Sequence changes in a nanobody designed against PTS sugar transporter subunit IIB

The target is PTS sugar transporter subunit IIB: MLKVVTVCGMGVGTSLIMKMTVEKALERIDVKANVEHWDMGTVESQSADLIVTTRDFEKNFKDREDVVFLDNPVDEESAEEKLRIYFEERE

The starting binder is a nanobody (VHH), numbered sequentially along its chain: QVQLVETGGGLVQAGGSLRLSCAASGNTSGIAAYGWFRQAPGKQRELVAAIDNDDLAFYADSVKGRFTISRDNTKGSVYLQMNSLKPEDTAVYYCAAFQEISRSTSETYWGRGTQVTVSS

The two are predicted to dock like this:
């Protein structure tokens, strides 16, 4: 089971909002995953298969290939498109 | 447990406005965000607006500029002001609360929903 994590430094509330959006987007593209909300410290110390975060943290993840950036935490269609591209590029 | 009760739905003509209210009660400690979802007949439930515990609000593109989410922390209430309503906004609207249980676990609570019908 893939582990996808949502991370936002604005607070746990936004990470939870993104979790719901990401869960829906993954369902729409038929990717089975366990989605968790994490803080930045957890990301630095533990492993996930994919990190989803906001553009504000682009610098923190610049050297990583396992990251997708959302512009709008509630936009399920935009998240679906970005995640579809991500997984298609890795087939 | 958290209980959510939505009010304010109804029938309105296109171009009209409605204001939805959501009253939260029960063990509301640990709620980090609220959301408004909607579900039209034959469609999946979709997130249309969310607000976090710092009052930062987010909107789906389909409602941006027309809907405003807000909350009154002192009353434990969440609101959705819906302006310039269109027939495609017709749906059952659900209030949701996102509660952090632990560092990596959360719980989502749902209201029973309120019907919004926009006639042309």
């Amino acid at each position: 089971m893939l582990k996808v994590v949502t991370v936002c430094g604005m607070g746990v509330g936004t990470s939870l909002i993104m979790k719901m959006t990401v869960e829906k987007a993954l369902e729409r593209i038929d990717v089975k995953a366990n989605v968790e909300h994490w803080d930045m410290g957890t990301v630095e110390s533990q492993s996930a298969d994919l990190i989803v975060t906001t553009r504000d943290f682009e610098k923190n993840f610049k050297d990583r290939e396992d990251v997708v950036f959302l512009d709008n935490p509630v936009d399920e269609e935009s998240a679906e498109e970005k995640l579809r591209i991500y997984f298609e590029e890795r087939e | 447990q958290v209980q959510l009760v939505e009010t304010g739905g109804g029938l309105v003509q296109a171009g009209g406005s409605l204001r939805l209210s959501c009253a939260a009660s029960g063990n509301t400690s640990g709620i980090a965000a609220y959301g408004w979802f909607r579900q039209a007949p034959g469609k999946q439930r979709e997130l249309v607006a969310a607000i976090d515990n710092d009052d930062l609000a987010f909107y789906a593109d389909s409602v941006k500029g027309r809907f405003t989410i807000s909350r009154d922390n002192t009353k434990g209430s969440v609101y959705l002001q819906m302006n310039s309503l269109k027939p495609e906004d017709t749906a059952v609207y659900y209030c949701a609360a996102f509660q952090e249980i632990s560092r990596s676990t959360s719980e989502t609570y749902w209201g029973r929903g309120t019907q919004v019908t926009v006639s042309s």

All structures and outcomes described here are computed predictions, and none is a measurement.

The first design, D52H, ranks far worse than the starting sequence, which remains the incumbent. Asp52, in the binder's CDR2, lies against target Gly13 and hydrogen bonds to target Thr14. With histidine there, the binder cannot be placed reliably on the target. A glycine allows a close approach to the target backbone, so the ring may be too bulky for the space, and it may also fail to reproduce the hydrogen bond.

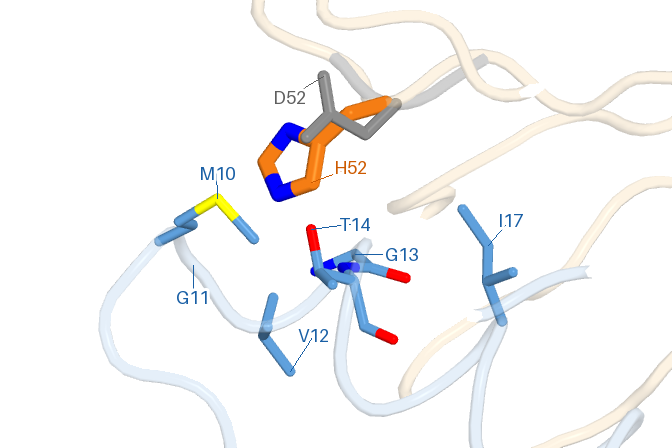
D52H near target Gly13, Thr14 and Ile17, with the old side chain in gray, the new one in orange and target residues in blue. Here and below, any dashes link polar atoms that lie close in one sampled model; some don't hold up in repeat predictions, and the text doesn't count them.

With A33L in CDR1, predicted binding is much weaker. The methyl group of binder Ala33 rests against target Gly13 and Ile17, whereas the leucine design yields no dependable model of the complex. Leucine is chemically suited to an isoleucine neighbor, which suggests that the difficulty is its size.

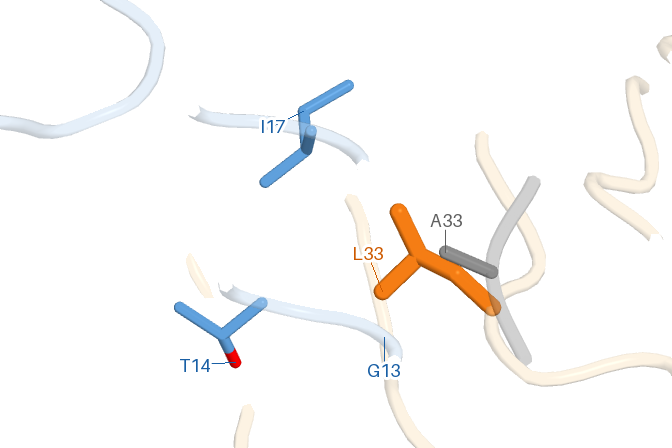
A33L beside target Gly13, Thr14 and Ile17.

At the same position, A33V is expected to hurt. Valine still meets target Gly13 and Ile17, but binder Ala32 loses its contact with target Val12, and binder Asp52 loses both Gly13 and its hydrogen bond to Thr14. A new hydrogen bond from binder Asp61 to target Asn72 does not appear to compensate. The two extra methyl groups may hold the neighboring binder residues away from the surface.

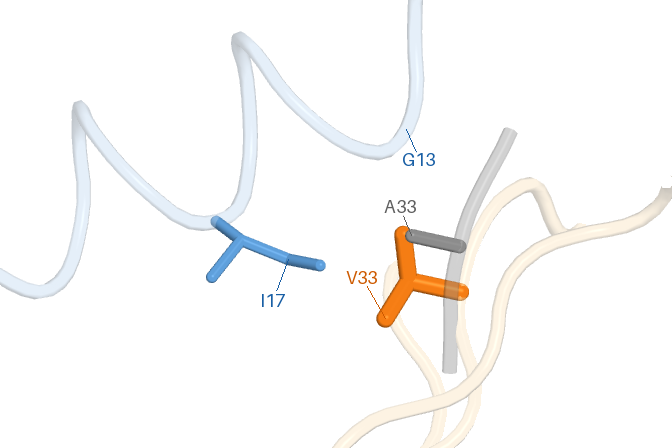
A33V with target Gly13 and Ile17.

Predicted affinity decreases sharply with A33Q. In place of the alanine that meets target Gly13 and Ile17, the binder carries a longer, polar side chain, and its placement becomes uncertain. Crowding is again plausible, perhaps with the added cost of burying an amide beside a hydrophobic residue.

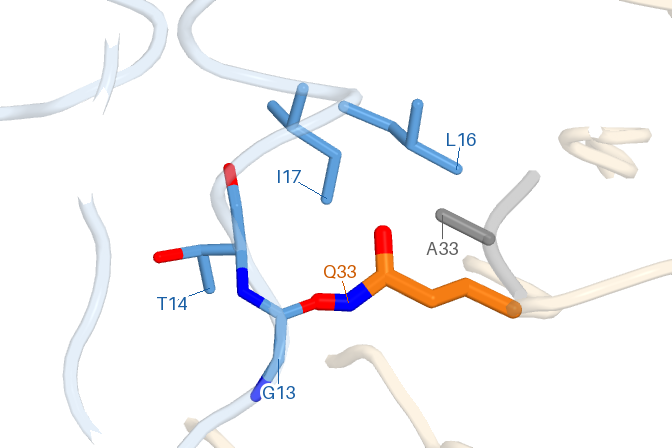
A33Q near target Gly13, Thr14, Leu16 and Ile17.

The CDR3 change F98L ranks better, and this design becomes the incumbent. Leu98 keeps the contacts that phenylalanine makes with Leu16, Ile17 and Met20, a hydrophobic patch on a target helix. In addition, Phe37 of the binder framework now reaches Met20. The smaller, more flexible side chain may cover the same patch while letting the framework settle closer.

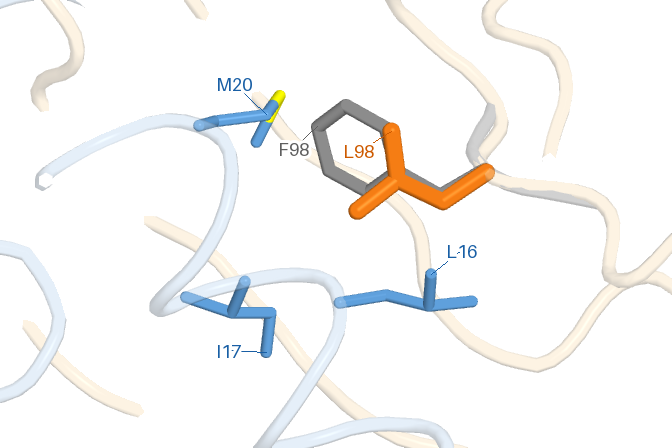
F98L facing target Leu16, Ile17 and Met20.

Adding E100D in CDR3 leaves the ranking about the same, and the change is not kept. The shorter acid preserves both the contact with target Val12 and the hydrogen bond to target His37. The backbone of binder Ser102 and Arg103 gains hydrogen bonds to His37, and Arg103 meets target Trp38, while binder Gln44 and Leu47 lose their respective contacts with target Lys24 and Glu76. Gains in the loop may offset losses in the framework.

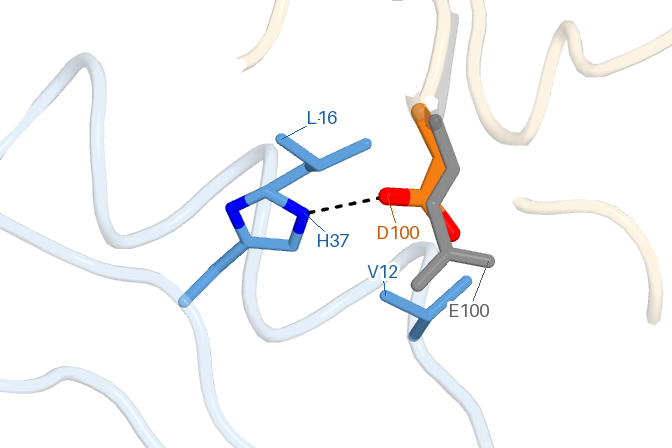
E100D with target Val12, Leu16 and His37.

S102G makes no appreciable difference to predicted binding, so the incumbent stands. Serine and glycine at this CDR3 position both only graze target His37, and the hydroxyl seems to contribute little to the interface.

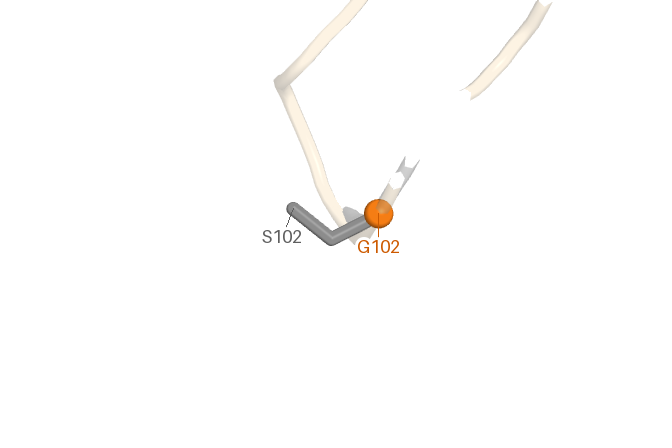
S102G, with no target residue near enough to be drawn.

In CDR2, F58L is predicted to destabilize the complex. The ring of binder Phe58 spans target Thr14 and Ile17 in the helix and Pro73 and Val74 in a loop. Leucine retains only Val74 of these and picks up target Met10. Binder Asp61 gains contacts with target Asn72 and Asp75, but binder Ser106 loses its hydrogen bond to target Lys19. Unlike position 98, this site appears to need the breadth of a ring to bridge two parts of the target.

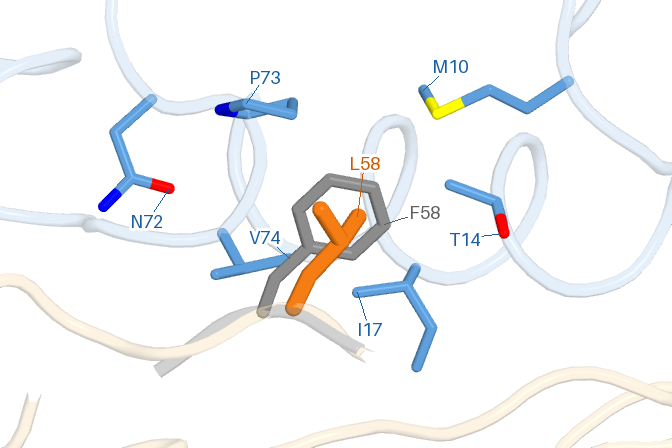
F58L among target Met10, Thr14, Ile17, Pro73 and Val74.

The combination A32Y/Y59R/E100Y/S106R ranks far below the incumbent. Before these changes, binder Ala32 and Glu100 touch target Val12, and Glu100, Ser106 and the Tyr59 backbone hydrogen bond to target His37, Lys19 and Asn72, respectively. Afterward, no reliable arrangement emerges. Two tyrosines could crowd Val12, and Arg106 would bring a positive charge toward Lys19, but the effects cannot be separated.

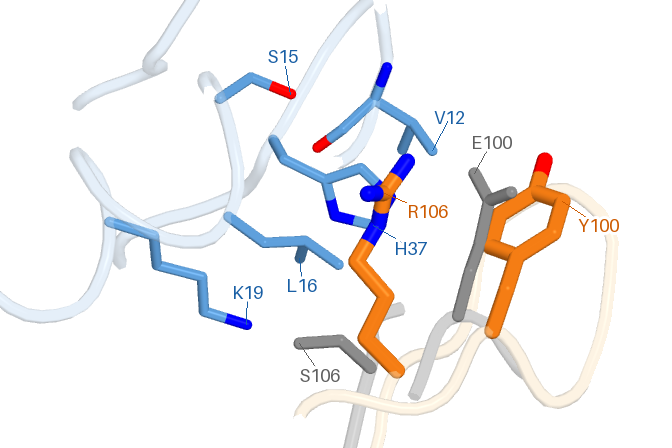
S106R and E100Y, superimposed on the earlier design's pose, near target Val12, Lys19 and His37.

On its own, S106G greatly decreases predicted affinity. Removing this CDR3 hydroxyl eliminates the hydrogen bond to target Lys19, and glycine makes no lasting contact in its place. Hydrogen bonds from binder Gln44 to target Lys24 and from binder Glu100 to target His37 also disappear. Serine may therefore both partner the lysine and steady a loop that glycine leaves too mobile.

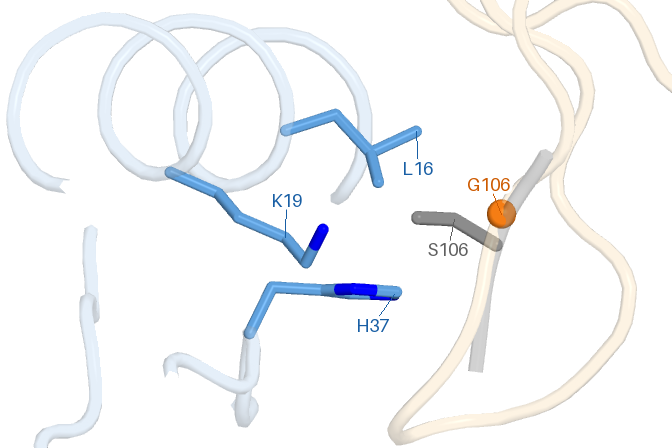
S106G near target Leu16, Lys19 and His37.

A33I is expected to hurt severely. The contacts of binder Ala33 with target Gly13 and Ile17 give way to a complex too uncertain to interpret. Valine, leucine, glutamine and isoleucine all rank below alanine despite their differing polarity and branching, which points to a limit on volume.

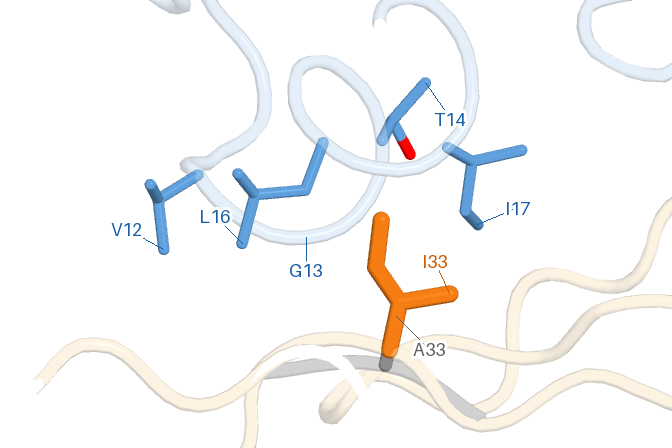
A33I, overlaid on the earlier design's pose, beside target Gly13, Thr14 and Ile17.

Predicted binding is weaker for Q99E/R103G/S104G/S106G, all in CDR3. Binder residue 99 stays at the edge of target Leu16, residue 103 loses a marginal contact with target Thr42, and residue 104 trades its contact with target Glu36 for a faint one with His37. The bond from residue 106 to target Lys19 is lost again. Elsewhere, binder Phe58 leaves target Ile17, while binder Asp61 gains contacts with target Asn72 and Asp75. The penalty is smaller than for S106G alone, so the other changes may together soften it.

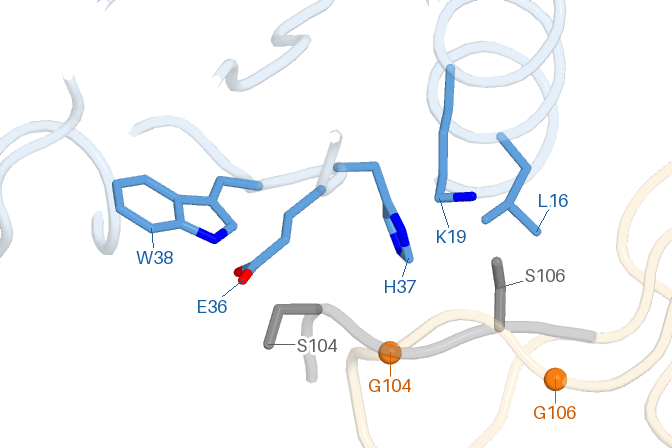
S104G and S106G with target Lys19, Glu36, His37 and Trp38.

The design D52E/Y59L/R103K/S106R ranks much worse. It alters the binder residues that hydrogen bond to target Thr14, Asn72 and Lys19, along with the peripheral Arg103, and no trustworthy binding geometry results. Glutamate may be too long for the close fit of Asp52 against target Gly13, and Arg106 may repel Lys19, although neither change is tested alone.

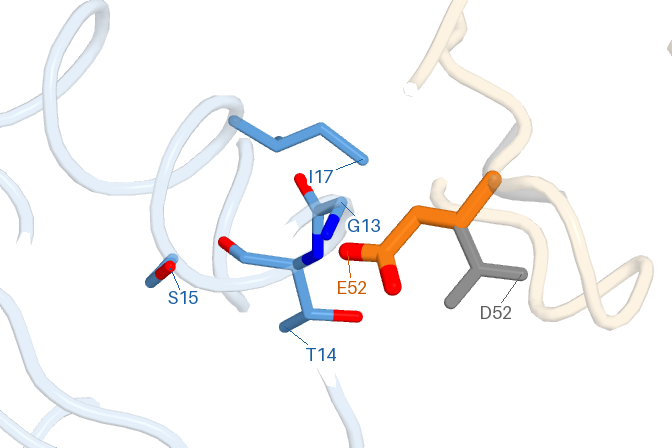
D52E, placed in the earlier design's pose, near target Gly13, Thr14, Ser15 and Ile17.

Together, A33P/I51T/F58H/S106K are predicted to destabilize the complex substantially. In the incumbent, binder Ala33 and Phe58 both engage target Ile17, Ile51 lies at its fringe, and Ser106 bonds to target Lys19. The new contacts cannot be assigned with confidence. Proline could distort CDR1, histidine is a more polar partner for the hydrophobic surface under Phe58, and Lys106 would face a like charge. Any of these could contribute.

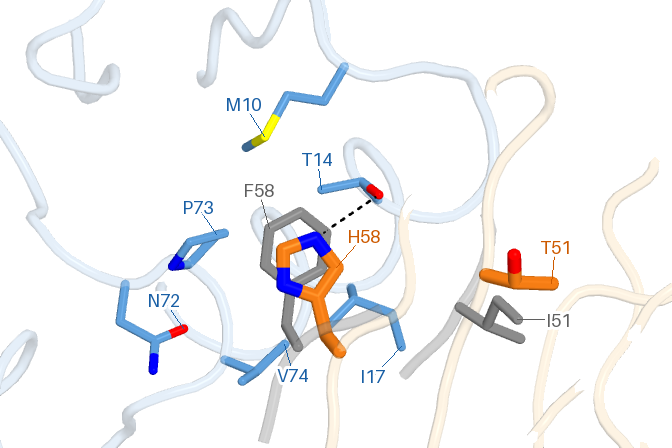
F58H and I51T near target Thr14, Ile17, Pro73 and Val74.

For L56F/F58Y/E100Q/S106R, predicted affinity falls steeply. The original binder residues contact target Met10, the surface around Ile17 and Val74, Val12 and His37, and Lys19, respectively, whereas the variant has no well-defined position on the target. Every design with arginine or lysine at binder position 106 fares this way, consistent with repulsion from Lys19. Each carries other changes, however, and here the added bulk in CDR2 or the lost charge at position 100 could also matter.

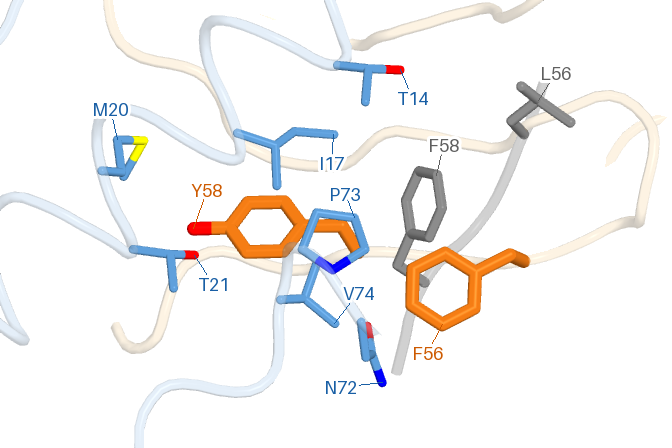
F58Y and L56F with target Thr14, Ile17, Thr21, Pro73 and Val74.

The single change S104G strengthens predicted binding and joins F98L in the incumbent. Binder Ser104 leans on target Glu36, whereas Gly104 forms a hydrogen bond between its own backbone and that of target His37, in a strand. Glycine can adopt backbone angles that are unfavorable for other residues, which may let CDR3 align with this strand.

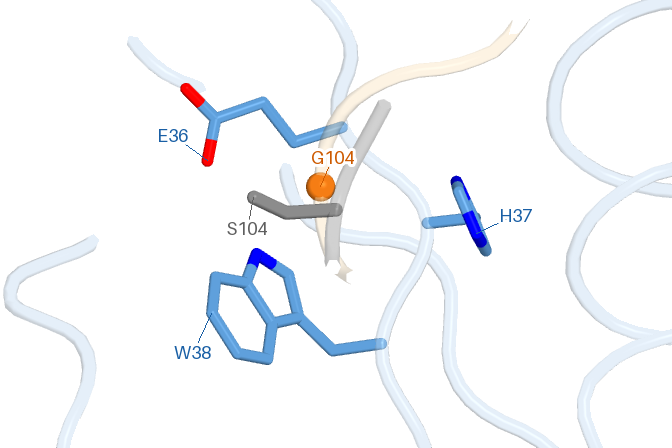
S104G alongside target Glu36, His37 and Trp38.

Against this incumbent, R103G ranks worse. With Gly104 beside it, binder Arg103 lies against target Val12 and Trp38 and forms a salt bridge with target Asp39. Glycine keeps only glancing contacts with His37 and Trp38. The decline probably reflects the loss of both the long side chain's packing and its charge pairing.

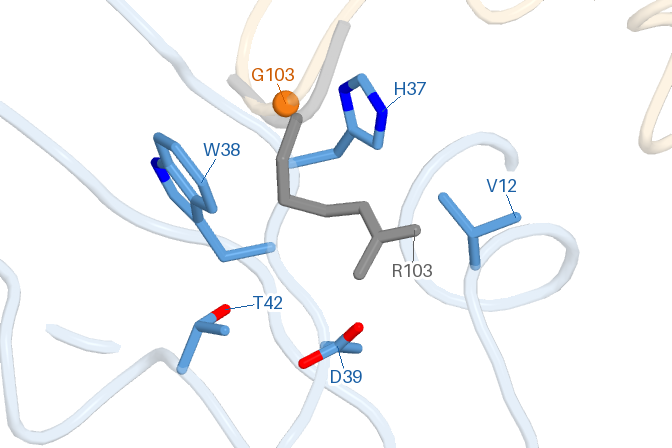
R103G near target Val12, His37, Trp38 and Asp39.

Predicted affinity increases with D54L/L56R/E100D/R103G, and the whole set is carried forward. In CDR2, binder Leu56 only brushes target Thr14, whereas Arg56 hydrogen bonds to it and to the backbone of target Met10. Leu54 comes just within reach of Met10, where Asp54 has no persistent contact. In CDR3, Asp100 keeps the contact with target Val12 and the bond to His37, while Gly103 gives up the salt bridge to target Asp39. The binder's Gly104 backbone gains hydrogen bonds to target Lys19 and His37, and Ser106 meets target Leu16, although Ala33 loses target Gly13.

Because E100D is neutral in an earlier background and R103G alone is unfavorable, the reach and hydrogen bond donors of Arg56 are a plausible source of the gain. A cooperative adjustment of CDR3 is also possible, and no design distinguishes the two.

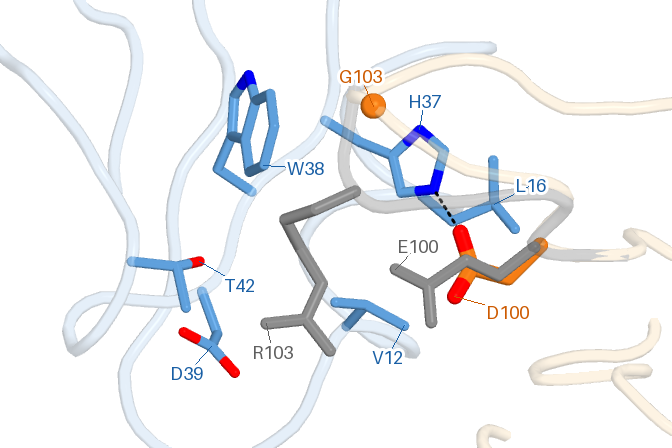
E100D and R103G with target Val12, His37, Trp38 and Asp39.

The best design overall carries D54L/L56R/F98L/E100D/R103G/S104G, ranks far better than the start and has a confidently predicted interface. Its sequence is: QVQLVETGGGLVQAGGSLRLSCAASGNTSGIAAYGWFRQAPGKQRELVAAIDNLDRAFYADSVKGRFTISRDNTKGSVYLQMNSLKPEDTAVYYCAALQDISGGTSETYWGRGTQVTVSS

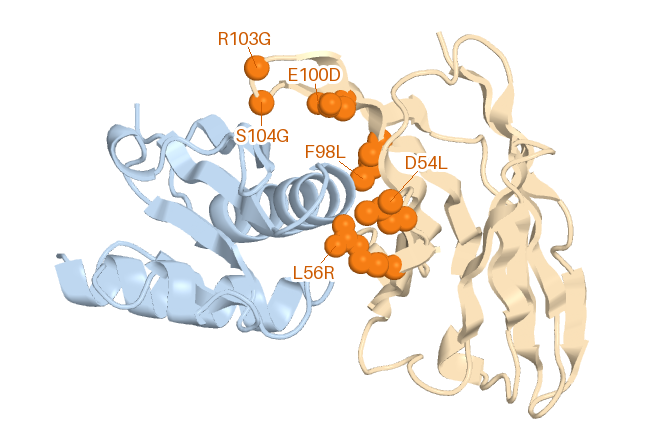
The final complex, with the target in pale blue, the binder in pale orange and side chains that differ from the start as orange spheres.

The predictions favor a binder that covers the target's hydrophobic Leu16, Ile17 and Met20 with closely sized side chains. Leucine is preferred to phenylalanine at binder position 98, with framework Phe37 and Trp110 also meeting Met20. Phenylalanine is preferred at position 58, where it links the target helix to Pro73 and Val74, and alanine at position 33. Around this core they favor hydrogen bonding partners: Asp52 for target Thr14, Ser106 for target Lys19, and either acid at position 100, together with the Gly104 backbone, for target His37. Arg56 adds bonds to target Met10 and Thr14, though it is supported only as part of a combination.

The predictions disfavor larger residues at binder position 33, histidine at 52, leucine at 58, glycine at 106 and removal of the Arg103 side chain without accompanying changes. Less certainly, they also argue against a positive charge at position 106, opposite target Lys19.